Client: The target is 4'-phosphopantetheinyl transferase from Acinetobacter, possibly a single domain of it. Here are the two chains, each numbered from its first residue.
Target sequence: MIHLHIQPLDHIVGEAPAMKRRRLDEAQRAQLRSYQRRLIAQVTGKAVEQLQIEANEFGKPILKCPNTFQFNQSHSQHSYAMAISDEIAQIGVDVEDLQRQVRFEALAAHAFHPEEMHTWQALNYDRQFWFKVWTIKEAVLKAHGMGIRLSLNTLNTHAHPTWDFGMVEHELLGSFYYQNIITAHTMLTVAYPSTHLLQDIHWF
Starting binder, a minibinder of 78 residues: MAKKKTIDEARKLFLKFMKNEAFMKKSVKLIEKEGEDEVLEHVVFMSGVDPKDLKKAKKLFRKNFRRYVKKYKKRKRR

Here is the predicted structure of the unmutated complex.
């Protein structure tokens, strides 16, 4: 089972003016760190002060206490997401705001596999599909967690136009399941090694 | 880079999908929305079969697919 959380960033660190948010100040970053620890405490049953989180050699945060759980988090300009599991050690999550302005074609020219590009073209360059492909690749790389270098256009997600899950295989990474969730404002993807069974999602 | 599977190799992975509870839950829900034929086609695609063999594999796996779907639905009604 994977416990999954998503929240607007404003609900955590307070609302910015209607102007574009550029950076969190130190007080807001502290609020986010406190929120993160409360979420982990909620799922693991540990007191906040008992939690020990350390980065691995590639910068991925790893839960050292309790060591029976692992987690991954992602945030965008407007959204925060966390995935936690006591079964999946290599877990990755990525979130993107669906209203984010992106150089869709320029990034796809370097990042999309030819099959992904063909599907995207057949969908009349649908932006939700673009974010689906993008978040799958990011979540898989984060689940792998070893800082591997590869050309993203060699990573074929086999993303389906309408399905919200799938499997990707790459010689350098191995094989991963992924699951996509579209909310009103986000594309959210969780990924983990296919050595596990496909997981149920529990919202918290 | 991806290695394409023969029909026999793809059948093994297909059977793993049919025995996975979360996969069957998602598949049955999608069948209600998109129809059995569409879902079967994508499941066969996920099995990694050579695209040239996709239609043939779909035909060969259909009876088992229907059986596992029916079995899953019956088990969940208890």
């Amino acid at each position: 089972m994977i416990h999954l959380h998503i929240q607007p960033l404003d609900h955590i660190v307070g609302e910015a003016p209607a102007m574009k948010r550029r950076r969190l100040d130190e007080a807001q970053r502290a609020q986010l760190r406190s929120y993160q620890r409360r979420l982990i405490a909620q799922v693991t049953g540990k007191a906040v002060e008992q939690l020990q989180i350390e980065a691995n050699e590639f910068g991925k945060p790893i839960l050292k206490c309790p060591n029976t759980f692992q987690f991954n988090q992602s945030h965008s300009q407007h959204s925060y997401a966390m995935a936690i599991s006591d079964e999946i050690a290599q877990i990755g999550v990525d979130v993107e705001d669906l209203q984010r302005q992106v150089r869709f074609e320029a990034l796809a020219a370097h990042a999309f596999h030819p099959e992904e590009m063909h599907t995207w073209q057949a969908l009349n360059y649908d932006r939700q599909f673009w974010f689906k492909v993008w978040t799958i690749k990011e979540a898989v790389l984060k689940a792998h967690g070893m800082g591997i270098r590869l050309s993203l256009n060699t990573l074929n997600t086999h993303a389906h136009p309408t399905w919200d899950f799938g499997m990707v295989e790459h010689e350098l990474l191995g094989s991963f399941y992924y699951q996509n969730i579209i909310t009103a404002h986000t594309m959210l993807t969780v990924a983990y090694p296919s050595t596990h069974l496909l997981q149920d999602i529990h919202w918290f | 880079m991806a290695k394409k599977k023969t029909i026999d190799e793809a059948r093994k992975l297909f059977l793993k999908f049919m025995k996975n509870e979360a996969f069957m839950k998602k598949s049955v829900k999608l069948i209600e929305k998109e129809g059995e034929d569409e879902v079967l086609e994508h499941v066969v695609f996920m099995s990694g079969v050579d695209p040239k063999d996709l239609k043939k594999a779909k035909k060969l796996f259909r009876k088992n697919f229907r059986r596992y779907v029916k079995k899953y639905k019956k088990r969940k009604r208890r």

Consultant: Every structure and every binding outcome discussed here comes from a structure prediction model; no assay has measured any of it.

Client: A22Y first. Ala22 sits on the binder's helix 2, where it makes only slight contact with the target's Leu198, Gln199 and Asp200. Good idea or bad idea for binding?

Consultant: Bad idea, by the prediction: binding drops, so the starting design stays the template. The model doesn't settle on a placement for Tyr22, so there are no new contacts to read. Tyr is much bulkier than Ala, and crowding is a plausible cause.

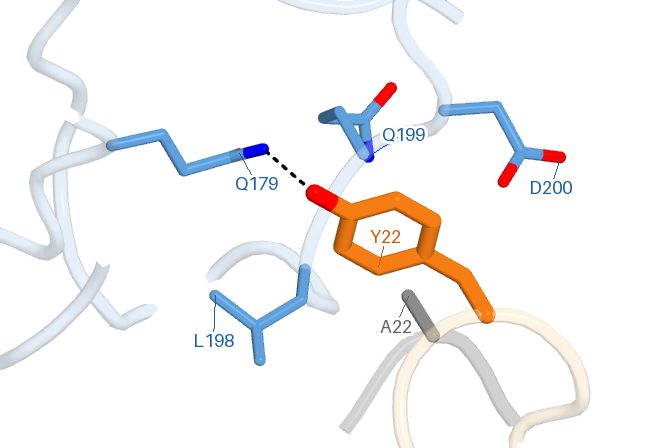
Close-up of A22Y with the old side chain in gray, the new one in orange, and the target's Gln179, Leu198, Gln199 and Asp200 in blue. Each close-up shows one of several predicted models, with close polar atoms joined by dashes; the discussion ignores those that don't recur across predictions.

Client: Next, N20F + K25A + L30I + M46T. In the template, Asn20, in a loop, lies against the target's Leu197. Leu30, on helix 2, sits against Trp163 and Phe165, and Met46, on helix 3, against Phe165 and Gly166. Lys25, on helix 2, has no steady target contact. Is binding diminished in this variant?

Consultant: Yes, greatly diminished in the model, and the template is unchanged. None of the four new residues gets a reliable position. One possible factor is Thr46, which is smaller and more polar than Met and so a weaker partner for Phe165. The four changes arrive together, though, so the loss can't be assigned to any one of them.

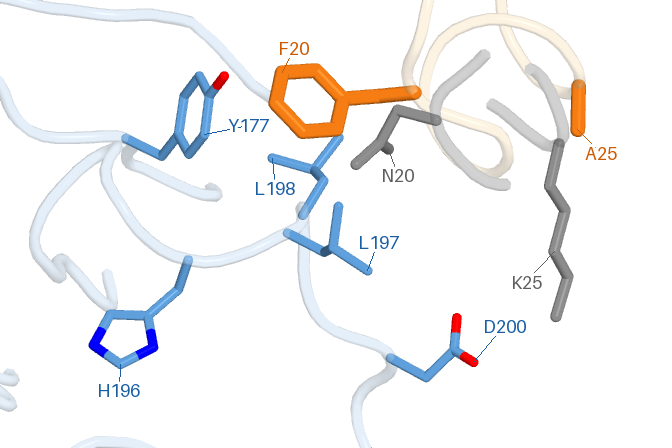
Close-up of N20F and K25A, with the target's Tyr177, His196, Leu197, Leu198 and Asp200.

Client: Suppose the binder carries N20V + V39M. Asn20 still rests on the target's Leu197, and Val39, on helix 3, just grazes Trp163. How does it fare relative to the template?

Consultant: Likely much worse, according to the prediction, so neither substitution is kept. The model again leaves the interface unresolved. Val20 can't hydrogen-bond through its side chain as Asn can, which may matter at this loop, but V39M could equally be responsible.

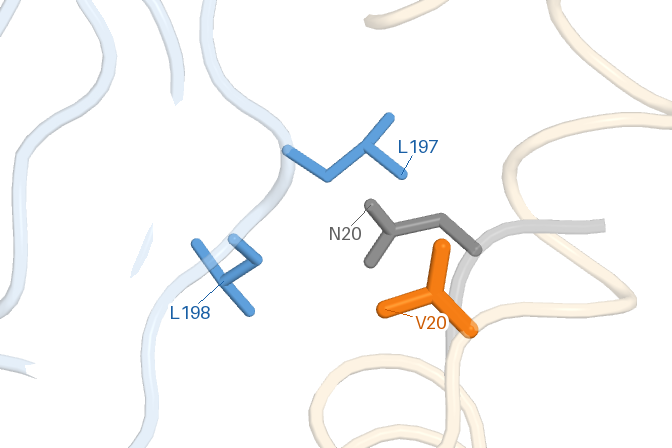
Close-up of N20V, with the target's Leu197 and Leu198.

Client: Back to position 22 with A22G, which removes the small side chain near the target's Leu198, Gln199 and Asp200. What's the binding outcome?

Consultant: A large predicted reduction, and Ala22 stays in the template. No dependable pose comes out for Gly22. Gly has no side chain to offer the target and tends to loosen a helix, so either effect could contribute. This is a single substitution, so the loss does belong to position 22.

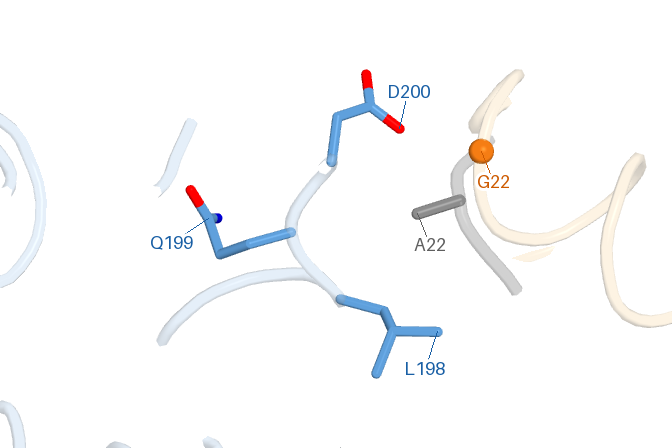
Close-up of A22G, with the target's Leu198, Gln199 and Asp200.

Client: Now A2V + E34H. Ala2, in the binder's N-terminal loop, has no steady target contact. Glu34, on helix 2, hydrogen-bonds to the target's Thr162. Good idea or bad idea?

Consultant: Good idea: predicted affinity rises, and both substitutions enter the template. Val2 now lies against the target's Glu169, His170 and Gly174. His34 keeps the hydrogen bond to Thr162 and adds contact with Thr162 and Trp163. An aromatic ring beside Trp163 is a reasonable explanation, but the two changes aren't separated.

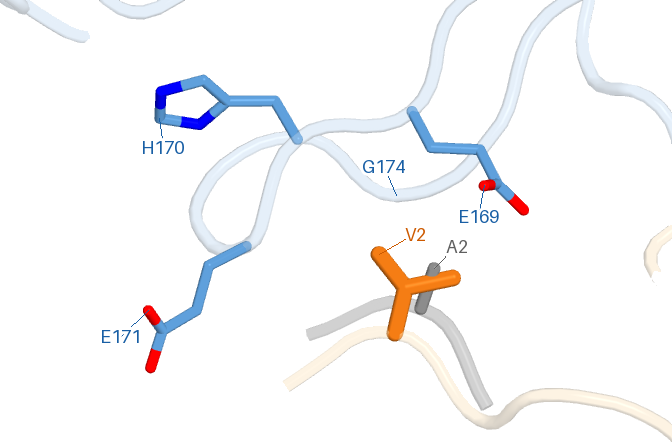
Close-up of A2V, the old binder laid onto the new pose, with the target's Glu169, His170, Glu171 and Gly174.

Client: On that new template, A22D + K26F + F45H. Ala22 now touches the target's Asp200. Lys26, on helix 2, forms a salt bridge with Asp164 and lies along Phe165, Gln179 and Leu198. Phe45, on helix 3, sits against His158 and Met167. Is binding diminished?

Consultant: Yes, by a wide margin in the prediction, and the template stands. The new side chains have no trustworthy placement. Charge offers a likely reason: Asp22 brings a negative charge near Asp200, while Phe26 gives up the positive charge that pairs with Asp164. How much each substitution costs, F45H included, remains unknown.

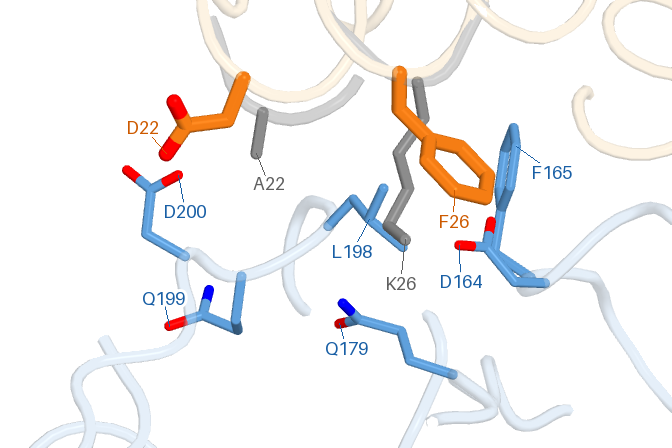
Close-up of K26F and A22D, the variant laid onto the earlier design's pose, with the target's Asp164, Phe165, Gln179, Leu198, Gln199 and Asp200.

Client: Were the binder to carry F17M + A22V + H42Y, how would it compare? Phe17, on helix 1, lies against the target's Tyr177 and Leu197, and Ala22 touches Asp200. His42, on helix 3, contacts Trp163 and Phe165 and hydrogen-bonds to the backbone of Phe165.

Consultant: Likely better than the template, the model says, so all three are carried forward. Val22 reaches Leu198, Gln199 and Asp200. Tyr42 contacts Trp163 and Gly166, and its hydrogen bond moves to the backbone of Met167. There are costs: Met17 keeps only light contact, Lys26 loses Gln179 and Leu198, and Met46 loses Gly166. The modestly larger, nonpolar Val22 may help, but the gain belongs to the set.

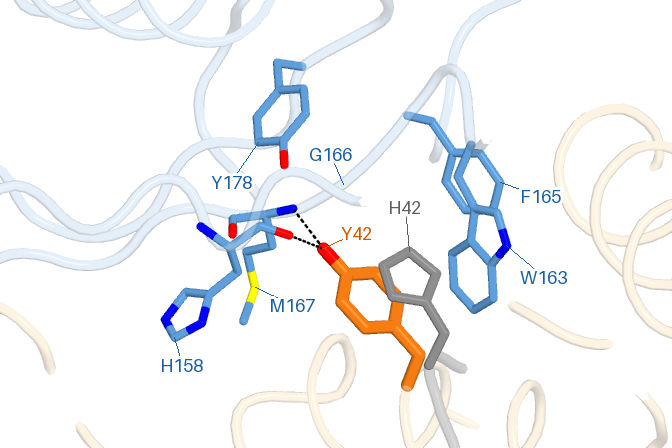
Close-up of H42Y, with the target's His158, Trp163, Phe165, Gly166, Met167 and Tyr178.

Client: K76L is next, out on helix 4, where Lys76 has no steady contact with the target. What's the outcome?

Consultant: No meaningful shift in predicted binding, so the template keeps Lys76. Leu76 doesn't contact the target either, which fits the flat result.

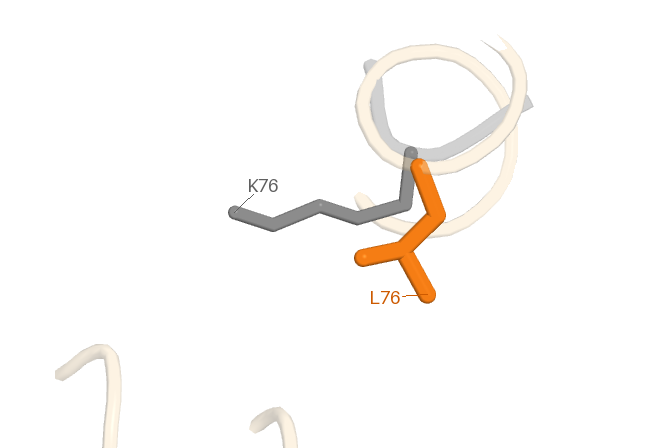
Close-up of K76L, where no target residue is close enough to be drawn.

Client: Then N20F + E38L + M46E. Asn20 contacts the target's Leu197 and hydrogen-bonds to the backbone of Leu198. Glu38, on helix 3, hydrogen-bonds to His160 and lies against Trp163. Met46 sits against Phe165 and Tyr177, and its own backbone hydrogen-bonds to Tyr177. Good idea or bad idea?

Consultant: Bad idea; predicted binding drops sharply and the template is unchanged. The model can't place the three replacements with any certainty. Leu38 has no polar group for His160, and Glu46 puts a charge where a nonpolar side chain meets Phe165. Either could hurt, and so could N20F.

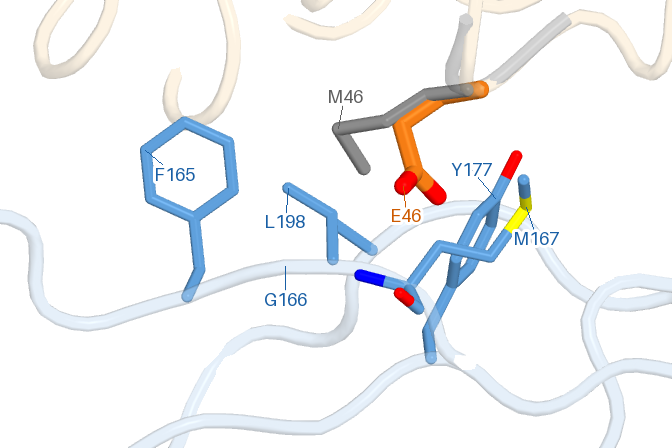
Close-up of M46E, the variant laid onto the earlier design's pose, with the target's Phe165, Gly166, Met167, Tyr177 and Leu198.

Client: K26R + E38D + F45L looks gentler, since each residue is swapped for a similar one. Lys26 pairs with the target's Asp164 and touches Phe165, Glu38 bonds to His160 and lies against Trp163, and Phe45 rests on His158 and Met167. Does binding diminish?

Consultant: Yes, and heavily, in the model's estimate; nothing is carried over. No firm pose emerges. Arg26 and Asp38 keep their charges, so lost charge doesn't explain this. Changed size is a possibility, as is the loss of Phe45's aromatic ring, but the round can't tell them apart.

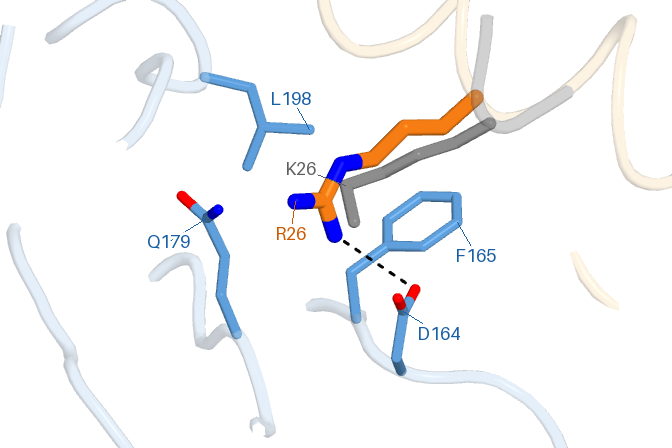
Close-up of K26R, with the target's Asp164, Phe165, Gln179 and Leu198.

Client: How about K16Y + H34S + E38I + F45E? Lys16, on helix 1, lies against the target's Leu197. His34 hydrogen-bonds to Thr162 and Trp163 and rests on Trp163. Glu38 and Phe45 have the same contacts as before. How would that fare?

Consultant: Likely far worse than the template, which therefore stays put. All four new residues are left without a clear position. Ser34 is small and lacks a ring to set against Trp163, and Ile38 can't hydrogen-bond to His160 through its side chain. Those are candidate reasons only, because four substitutions move at once.

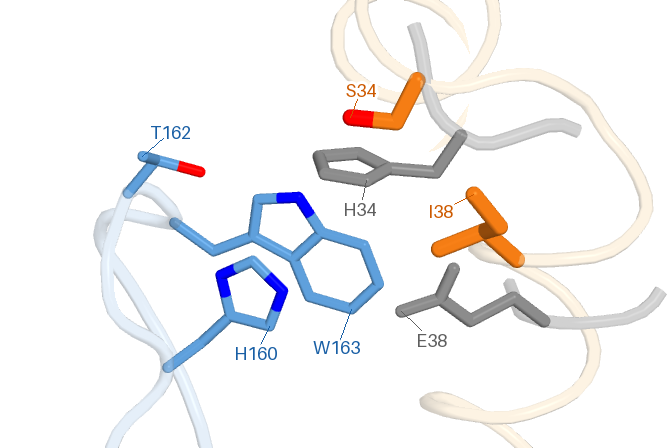
Close-up of H34S and E38I, with the target's His160, Thr162 and Trp163.

Client: L13K on its own. Leu13, on helix 1, makes slight contact with the target's Tyr177 and Leu197. What's the binding outcome?

Consultant: A predicted improvement, and Lys13 joins the template. It lies against Tyr177 and hydrogen-bonds to the backbone of Ser194, while Met46 regains contact with Gly166. The long, polar Lys probably gains by reaching that backbone, which Leu's side chain can't bond to. With one substitution, the credit is clear.

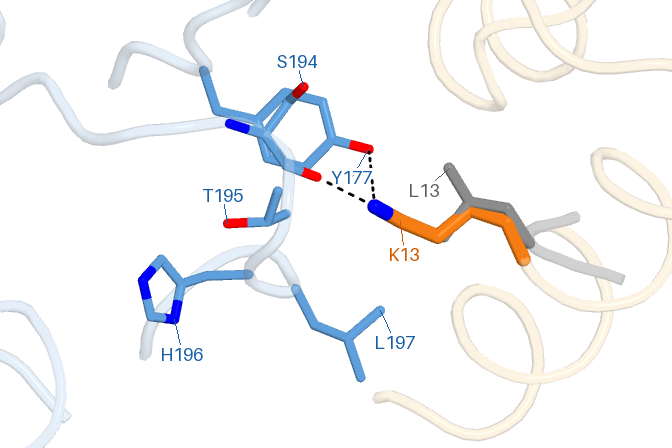
Close-up of L13K, with the target's Tyr177, Ser194, Thr195, His196 and Leu197.

Client: F45E now comes alone, replacing the Phe that sits against the target's His158 and Met167. Good idea or bad idea?

Consultant: Bad idea: the model has binding falling steeply, and Phe45 stays. Glu45 keeps only a faint touch on Met167. Elsewhere, Lys13 and Tyr42 lose their backbone hydrogen bonds and Glu38 leaves Trp163, while Val2 gains Glu169 and Met46 gains Met167. A charged side chain is likely a poor substitute for an aromatic one beside Met167.

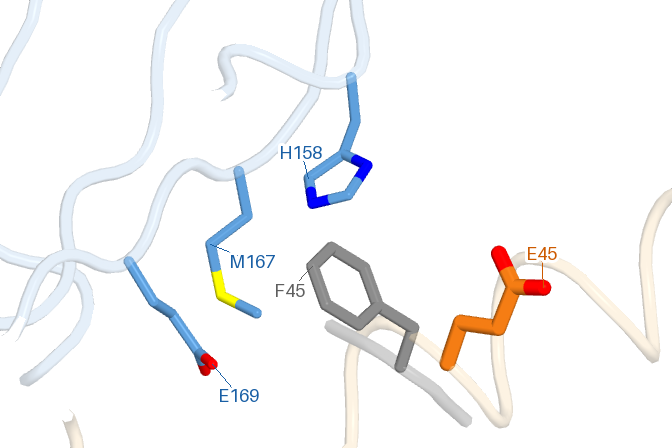
Close-up of F45E, with the target's His158, Met167 and Glu169.

Client: And K13V, which takes away the Lys that contacts the target's Tyr177 and bonds to the backbone of Ser194? Is binding diminished?

Consultant: Yes, diminished in the prediction, so Lys13 is retained. Val13 has no steady target contact, although Val2 picks up Glu169. Val is short and nonpolar, so it probably can't replace what Lys does here.

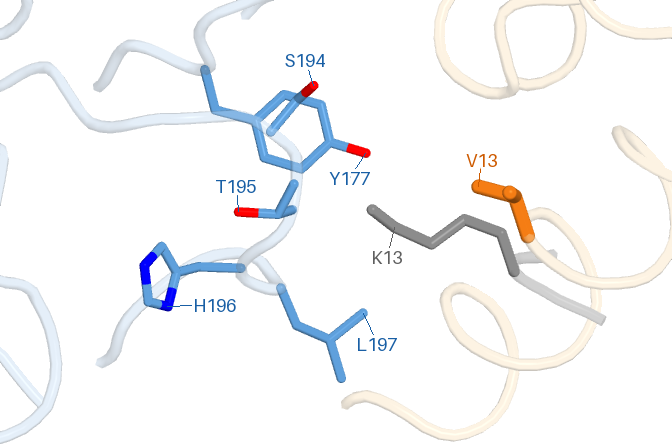
Close-up of K13V, with the target's Tyr177, Ser194, Thr195, His196 and Leu197.

Client: Suppose the binder takes V2N + M17F + E38T + F45S. Val2 touches the target's His170 and Gly174, and Met17 lightly meets Tyr177 and Leu197. Glu38 holds His160 and Trp163, and Phe45 holds His158 and Met167. How does it compare?

Consultant: Likely far worse than the template, which is kept. Asn2 hydrogen-bonds to the backbone of Glu169, and Phe17 contacts Met167 and Tyr177. But Thr38 only brushes Trp163, and Ser45 has no steady contact. Lys13 and Asn20 also lose their backbone hydrogen bonds. Small, polar Ser45 is a likely contributor, though not a proven sole cause.

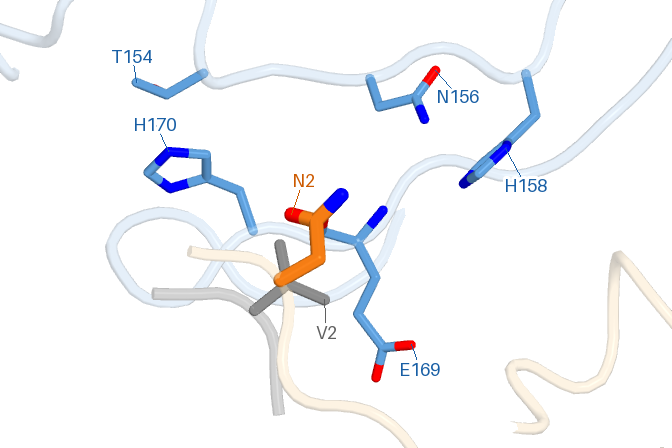
Close-up of V2N, the old binder laid onto the new pose, with the target's Thr154, Asn156, His158, Glu169 and His170.

Client: K33E + V43S + D53Y + R77K: Lys33 is on helix 2, Val43 on helix 3, Asp53 on helix 4 and Arg77 in the C-terminal loop. None has a steady target contact. What's the outcome?

Consultant: An improvement, as predicted, and all four enter the template. None of the new residues contacts the target steadily either. The one gain is Met46 touching Leu198, and that doesn't clearly explain the result. The cause stays open, as does each substitution's share.

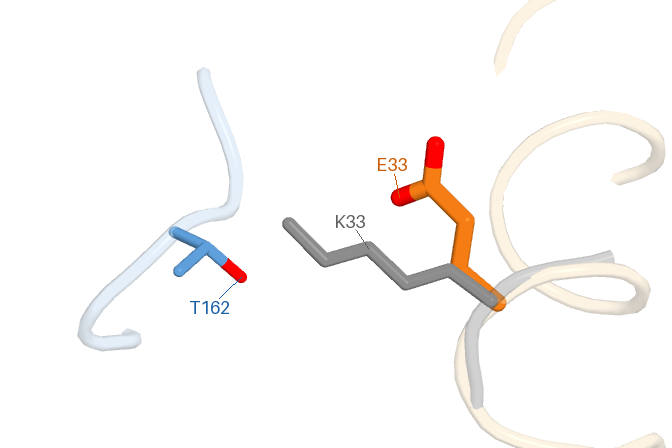
Close-up of K33E, with the target's Thr162.

Client: Which design stands as the best overall?

Consultant: The template as it is after that round, carrying A2V + L13K + F17M + A22V + K33E + E34H + H42Y + V43S + D53Y + R77K. It is predicted to bind far better than the starting design.
Best design: MVKKKTIDEARKKFLKMMKNEVFMKKSVKLIEEHGEDEVLEYSVFMSGVDPKYLKKAKKLFRKNFRRYVKKYKKRKKR

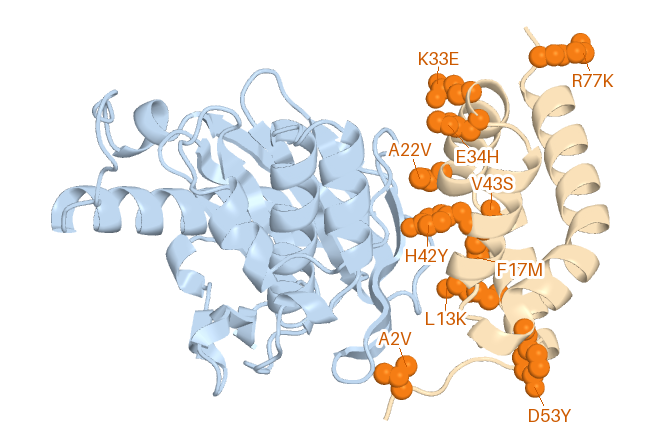
The whole final complex, with the target in pale blue, the binder in pale orange, and the side chains that differ from the start as orange spheres.

Client: So what does this target want from a binder?

Consultant: The predictions favor a mostly nonpolar core with polar contacts around it. Phe45 is the firmest part of that core: it meets the target's His158 and Met167, and Glu alone there is very costly. His, Leu and Ser also appear only in losing combinations. Leu30 and Met46 cover Phe165, and their replacements lose too, though never tested alone.

Position 13 wants a long, polar side chain. Lys beats both Leu and Val in single substitutions, with its hydrogen bonds to the target's backbone near Ser194 as the likely reason. Position 22 seems to want a small to medium nonpolar residue. Tyr and Gly each hurt alone, Asp fails in company, and Val arrives within a winning set.

Around Trp163, the model favors His34, Glu38 and Tyr42, which combine contact with hydrogen bonding. Lys26 pairs with Asp164, and even Arg appears there only in a losing set. Asn20 is best left alone, since Phe and Val both accompany large losses. The evidence at all these positions comes from combinations, so it is suggestive only.

What to avoid is a charge in place of Phe45, and probably a negative charge near Asp200 or a swap that gives up a polar partner. Positions away from the interface aren't necessarily neutral: K76L changes nothing, yet four substitutions without steady contacts improve the prediction together, for reasons the contacts don't show.